# Substitutions in a minibinder for a head-tail connector protein

The target is the head-tail connector protein of *Enterococcus casseliflavus*.

Target sequence: MDLNEIKNYLRVDHSFDDTLLTTLKKVAEEYVYSAIELKNVQDSRFDLAVLLLIGHFYSNRSATTGENISSLPLGVTSLIHQLRGLGSDT

Starting binder, the first reference: MIMFTRMAVAGVFASISQRQAEKEIRELEPARKYAEGHSPESARMLRDILEVARMELAKKRAAN

The two are predicted to dock like this:
Amino acid sequence: MDLNEIKNYLRVDHSFDDTLLTTLKKVAEEYVYSAIELKNVQDSRFDLAVLLLIGHFYSNRSATTGENISSLPLGVTSLIHQLRGLGSDT
Amino acid sequence: MIMFTRMAVAGVFASISQRQAEKEIRELEPARKYAEGHSPESARMLRDILEVARMELAKKRAAN
Repeated sequence: MDLNEIKNYLRVDHSFDDTLLTTLKKVAEEYVYSAIELKNVQDSRFDLAVLLLIGHFYSNRSATTGENISSLPLGVTSLIHQLRGLGSDT
Repeated sequence: MIMFTRMAVAGVFASISQRQAEKEIRELEPARKYAEGHSPESARMLRDILEVARMELAKKRAAN
């Protein structure tokens, strides 16, 4: 999933935040990998979880630690649970 | 930057090498300066990301 796909999803039509979005992608990917405890997952649910997290981070970029925005997006939690199931079938 | 996002950023910088962390910080600083002139919201997030990144880099340097 490249930066242009991310920008399409978020409806970003400028380049001012290209570096920020690239960083948020890396952060979201690492979070999901850590949460599912799997490496090298090739599944559309992984990409969707990452994309939802990027949207969450970007939409709340002005929020502070003390504000009442604290939880994972609902869809991300469900996707993580589904992805963890992939690792248990060996 | 909310606590969840802060923890996620810390995880990334903790997991990469010192050299990679230094590279990421060098790239983020010009982006932060650019955002100060275009998007206060983005600039705030970049400042917060850099704060976390520098804290993690300092931990790596101290462990050396």

None of these binders has been made or assayed, so all structures and binding effects are predictions.

## Helix 1 and the surrounding contacts

What does Phe4→Tyr do in binder helix 1?

Prediction: Computed binding is essentially unchanged, and the reference stays. Phe4 lies against target Tyr31, Leu53, His56, Phe57 and Leu72. Tyrosine hydrogen-bonds to His56 but leaves Leu53, while binder Ile2 loses His56. The polar gain may offset the lost packing.

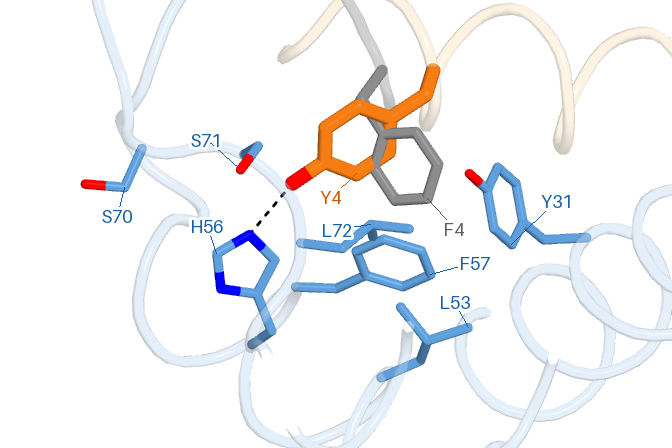
Phe4→Tyr (old side chain gray, new orange) with target Tyr31, Leu53, His56 and Phe57 (blue). The close-ups each come from a single predicted structure, whose polar contacts are dashed; the description keeps to bonds found in a majority of the models.

How does Val9→Leu, also in helix 1, fare?

Prediction: The mutant is predicted to bind far worse. Val9 touches target Val27, whereas leucine leaves the binder without a reliable placement. Its longer reach may not fit here.

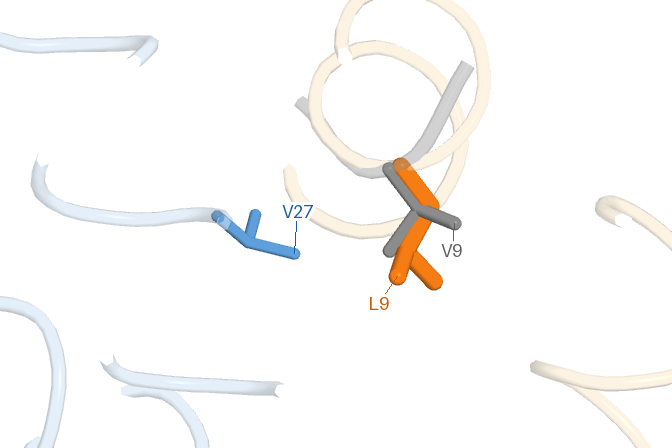
Val9→Leu beside target Val27.

What follows from Ile2→Ser in the N-terminal loop plus Ser42→Asn in helix 3?

Prediction: The pair is computed to be strongly unfavorable. Serine gives up Ile2's packing against target His56 and Ile69. Asn42 keeps the hydrogen bonds to target Asp17 and Arg61 and adds Leu20, but binder His38 and Met45 lose target Phe16 and Phe57, respectively. This mutant alone cannot assign the blame.

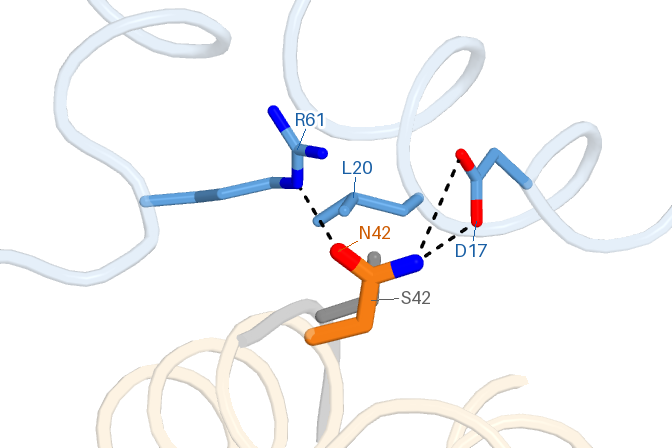
Ser42→Asn with target Asp17, Leu20 and Arg61.

What is the effect of Tyr34→Glu in helix 2?

Prediction: Modelled binding stays level, and tyrosine is retained. Its ring rests on target Phe16, while glutamate finds no lasting partner, suggesting that this aromatic contact contributes little.

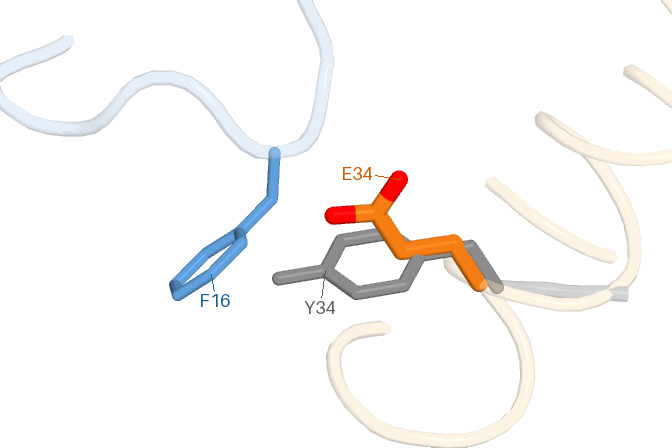
Tyr34→Glu near target Phe16.

What does Val12→Tyr do in helix 1?

Prediction: This mutant is predicted to bind better and becomes the reference. Tyrosine keeps valine's contacts with target Val27 and Glu30 and also reaches Lys26, plausibly covering the nonpolar stems of the charged side chains. Binder Phe4, Ala8 and Ser15 gain target Ser71, Phe57 and Glu30, respectively, although binder Ile2 and Ile49 lose packing with target His56 and Thr23.

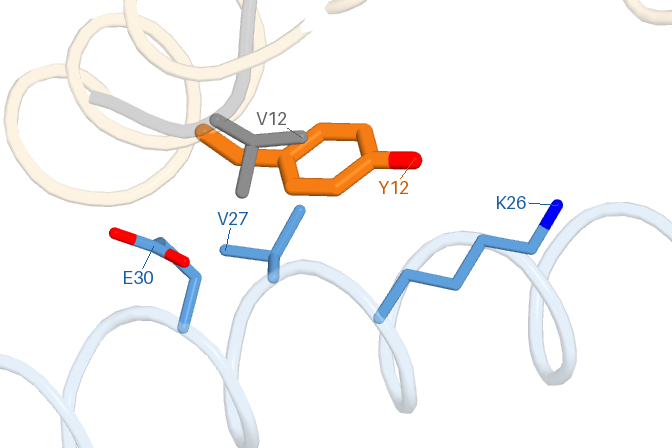
Val12→Tyr with target Lys26, Val27 and Glu30.

## Helices 2 and 3

How does Glu24→Trp in helix 2 combine with Met45→Ile in helix 3?

Prediction: Binding is predicted to be far worse. Glu24 forms a salt bridge with target Lys26, and Met45 nestles among target Leu20, Leu24, Phe57 and Arg61. The mutant yields no trustworthy complex. The lost charge, tryptophan's bulk or isoleucine's branching could each be responsible.

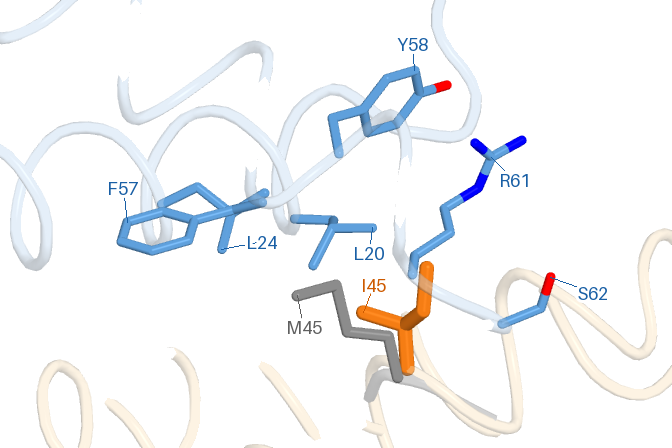
Met45→Ile overlaid on the reference pose, with target Leu20, Leu24, Phe57 and Arg61.

What about Glu24→Ala with Ile49→Thr in helix 3?

Prediction: These substitutions are computed to be highly unfavorable, and the binder's position becomes uncertain. Alanine cannot form the bridge to target Lys26, while Ile49 only grazes target Leu20, Thr23 and Leu24. Both mutants lacking Glu24 fare badly, which implicates the bridge without isolating it.

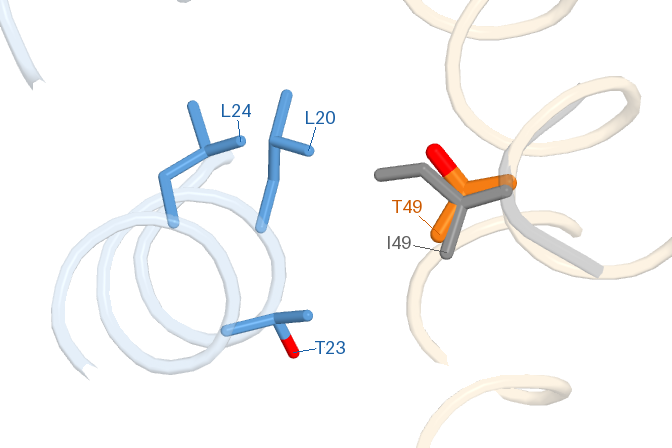
Ile49→Thr overlaid on the reference pose, with target Leu20, Thr23 and Leu24.

What does Glu41→Pro do in helix 3?

Prediction: It is computed to be neutral and is not kept. Glu41 contacts target Arg61 and Ser62; proline retains only Arg61, and binder Phe4 loses target Ser71. Proline may be tolerated because it sits near the start of the helix.

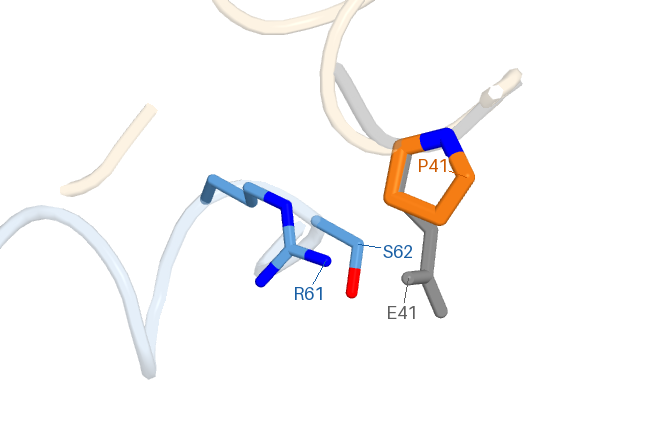
Glu41→Pro with target Arg61 and Ser62.

How does Leu46→His, farther along helix 3, compare?

Prediction: Expected binding is similar, so leucine stays. Both residues touch target Leu20. Binder Glu41 loses packing with target Arg61, perhaps balanced by binder Ile2, Leu28 and Ser39 gaining target His56, Thr19 and Phe16, respectively.

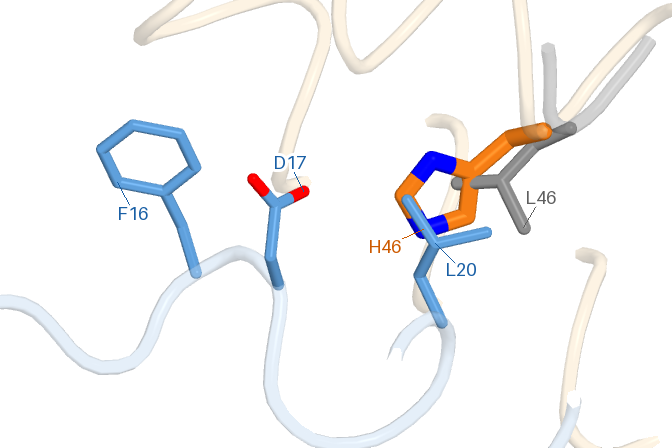
Leu46→His with target Phe16, Asp17 and Leu20.

## The hydrophobic center and its rim

What happens with Val9→Ile in helix 1?

Prediction: Computed binding holds steady, and the reference stands. Isoleucine meets target Val27 just as valine does. Both branch at the β-carbon, which may explain why they fit where leucine does not.

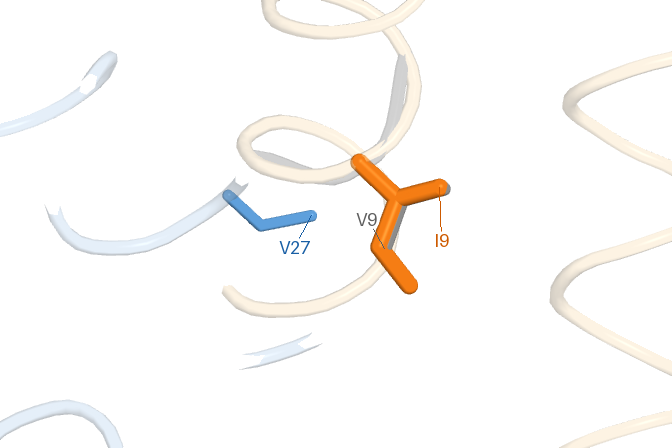
Val9→Ile beside target Val27.

What results from Phe4→Leu together with Glu41→Asp?

Prediction: The pair is computed to make little difference, and neither is kept. Leu4 holds target Tyr31, Phe57 and Leu72 but loses Leu53, His56 and Ser71. Asp41 preserves contact with target Arg61 and Ser62. Binder Ile2 gains target His56 and Asn60, possibly compensating for the missing ring.

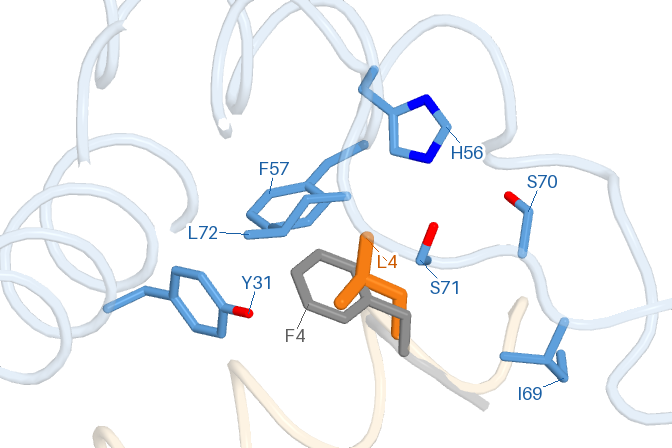
Phe4→Leu with target Tyr31, His56, Phe57 and Leu72.

How does Tyr12→Met fare alongside Tyr34→Phe?

Prediction: The mutant is predicted to bind much worse. Tyr12 covers target Lys26, Val27 and Glu30, and Tyr34 meets target Phe16, but no dependable arrangement emerges after their replacement. Since position 34 tolerates even glutamate, the flexible methionine is the likelier cause.

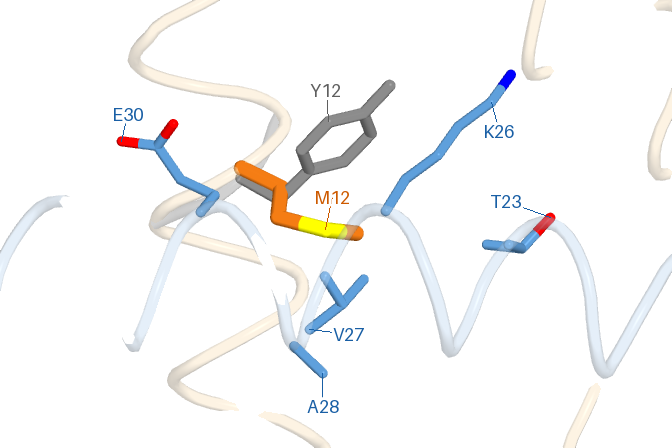
Tyr12→Met overlaid on the reference pose, with target Lys26, Val27 and Glu30.

What does Val9→Ile do when joined by Met45→Phe?

Prediction: The combination is computed to be favorable and becomes the reference, retaining Tyr12. Ile9 still touches target Val27, while Phe45 keeps target Leu20, Leu24 and Arg61 but loses Phe57. Val9→Ile alone is neutral, so Phe45 probably supplies the gain. No new contact explains it, though a rigid ring may fill the leucine-lined patch more snugly.

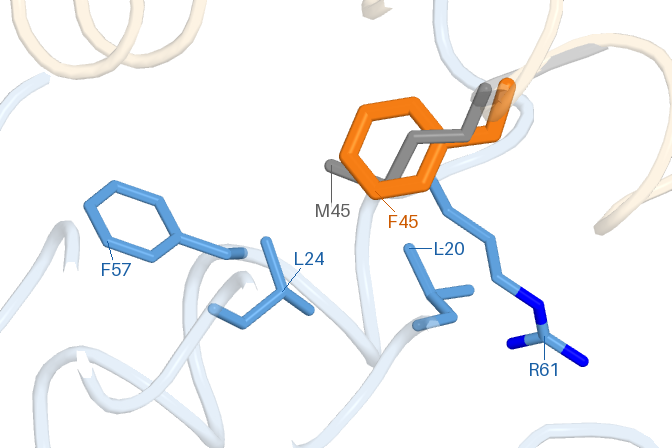
Met45→Phe with target Leu20, Leu24, Phe57 and Arg61.

## Polar contacts and the helix 1 face

What does Ser42→Asn do by itself?

Prediction: Modelled binding is about the same, and serine stays. Asparagine preserves the hydrogen bonds to target Asp17 and Arg61, though binder His38 loses target Phe16. This points to Ile2→Ser as the earlier liability, with the caveat that the reference has since changed.

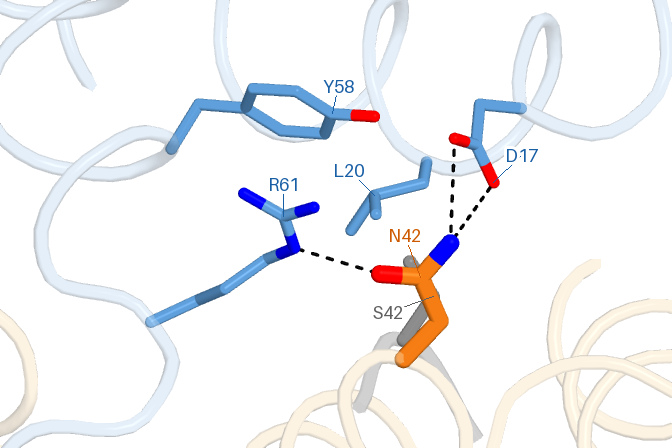
Ser42→Asn with target Asp17, Leu20, Tyr58 and Arg61.

What follows from Tyr12→Gln plus Tyr34→Glu?

Prediction: This mutant is predicted to bind worse. Gln12 still reaches target Lys26, Val27 and Glu30, while Glu34 only brushes target Phe16. Tyr34→Glu is neutral in the starting binder, so the likely cost is at position 12, where glutamine offers less nonpolar surface than a ring.

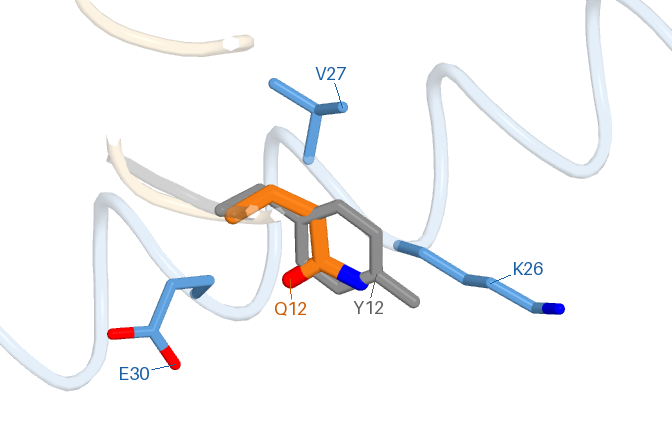
Tyr12→Gln with target Lys26, Val27 and Glu30.

How does Ala8→Trp in helix 1 combine with Gln20→Glu in helix 2?

Prediction: The pair is computed to be very unfavorable. Ala8 touches target Phe57, and tryptophan adds Tyr31, Leu53 and Leu72. However, binder Phe4 loses target Tyr31 and Leu53, and binder Ile2 loses target Ile69, suggesting that the indole crowds its neighbors. Glu20 loses glutamine's faint contact with target Lys26 and may also contribute.

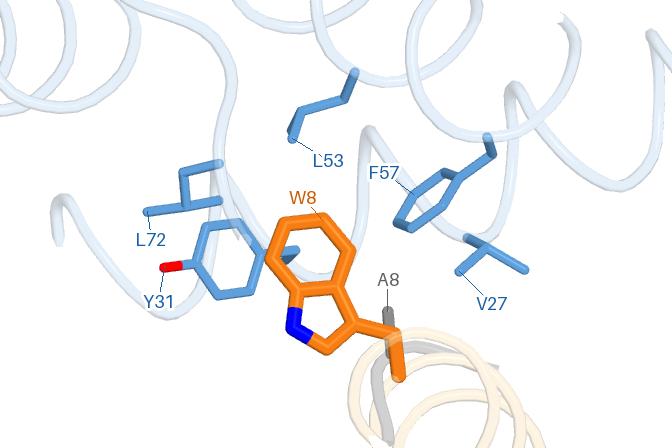
Ala8→Trp with target Tyr31, Leu53, Phe57 and Leu72.

What about Ser15→Arg in helix 1 with Tyr34→Val?

Prediction: Expected binding hardly moves, and neither substitution is adopted. Arginine adds a salt bridge to serine's contact with target Glu30, and valine still touches target Phe16. The bridge may merely repay the cost of stripping water from its charges.

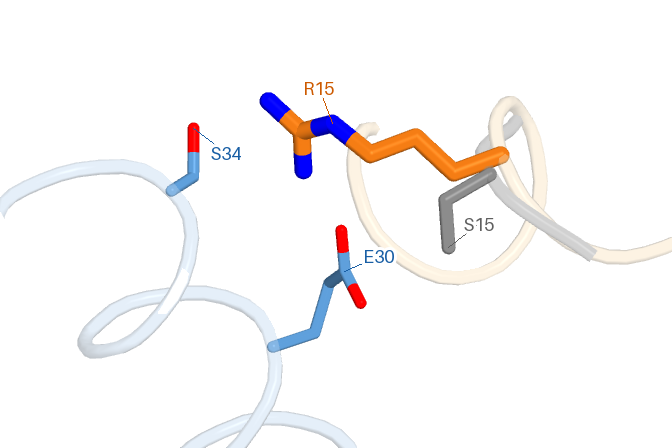
Ser15→Arg with target Glu30 and Ser34.

What is the effect of Ser42→Tyr in helix 3?

Prediction: Binding is predicted to be far worse. Tyrosine leans against target Asp17 and Arg61 without serine's hydrogen bonds, probably leaving these charged groups poorly satisfied. Binder Ile2 also trades target Ile69 for His56, and binder Leu28 gains target Thr19.

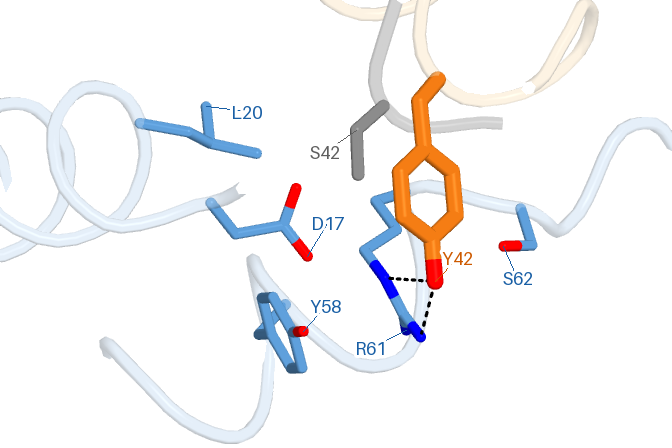
Ser42→Tyr with target Asp17, Leu20 and Arg61.

How does Phe4→Asn fare with Glu41→Lys?

Prediction: The pair is computed to be unfavorable. Asn4 abandons the cluster around target Tyr31 and Phe57 and only skims Asn68. Lys41 touches target Arg61 and Ser62 but cannot make glutamate's salt bridge to Arg61. The binder shifts: its Met1 switches backbone hydrogen bonding from target Ala63 to Leu72, its Met3 meets target Tyr31, and its Leu28 leaves target Thr23. Either substitution could contribute.

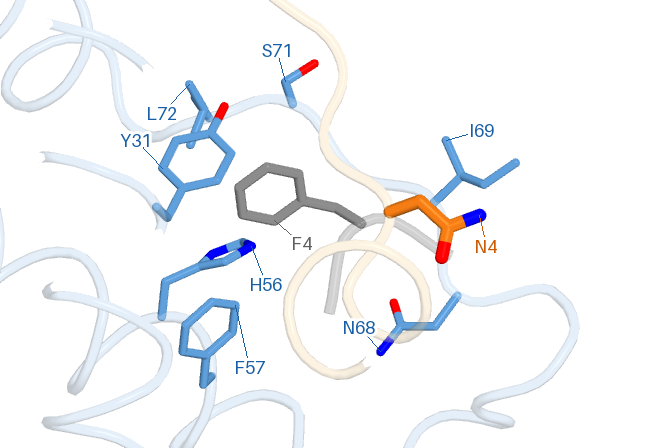
Phe4→Asn with target Tyr31, Phe57, Asn68 and Leu72.

## What this target wants

The best design carries Val9→Ile, Val12→Tyr and Met45→Phe and is predicted to bind far better than the start.

Final sequence: MIMFTRMAIAGYFASISQRQAEKEIRELEPARKYAEGHSPESARFLRDILEVARMELAKKRAAN

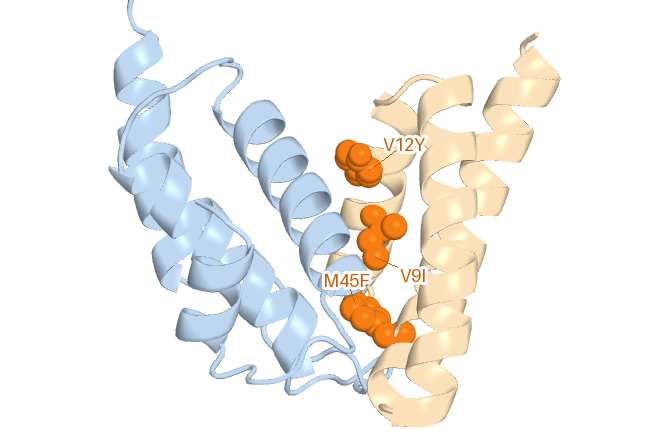
The final complex, with the target pale blue, the binder pale orange and side chains that differ from the start as orange spheres.

The predictions favor hydrophobic anchors on the binder: tyrosine at 12 over target Lys26, Val27 and Glu30; phenylalanine at 45 against target Leu20 and Leu24; and an aromatic residue or leucine at 4 beside target Tyr31 and Phe57. Binder position 9 suits valine or isoleucine, and 42 suits a small hydrogen-bonding partner for target Asp17 and Arg61. Paired substitutions suggest, less firmly, keeping binder Ile2, Ala8 and Glu24. Binder positions 15, 34, 41 and 46 appear more permissive.

The predictions argue against leucine at binder position 9 and tyrosine at 42, and probably against bulk at 8, a small polar residue at 4 and a flexible replacement for the ring at 12.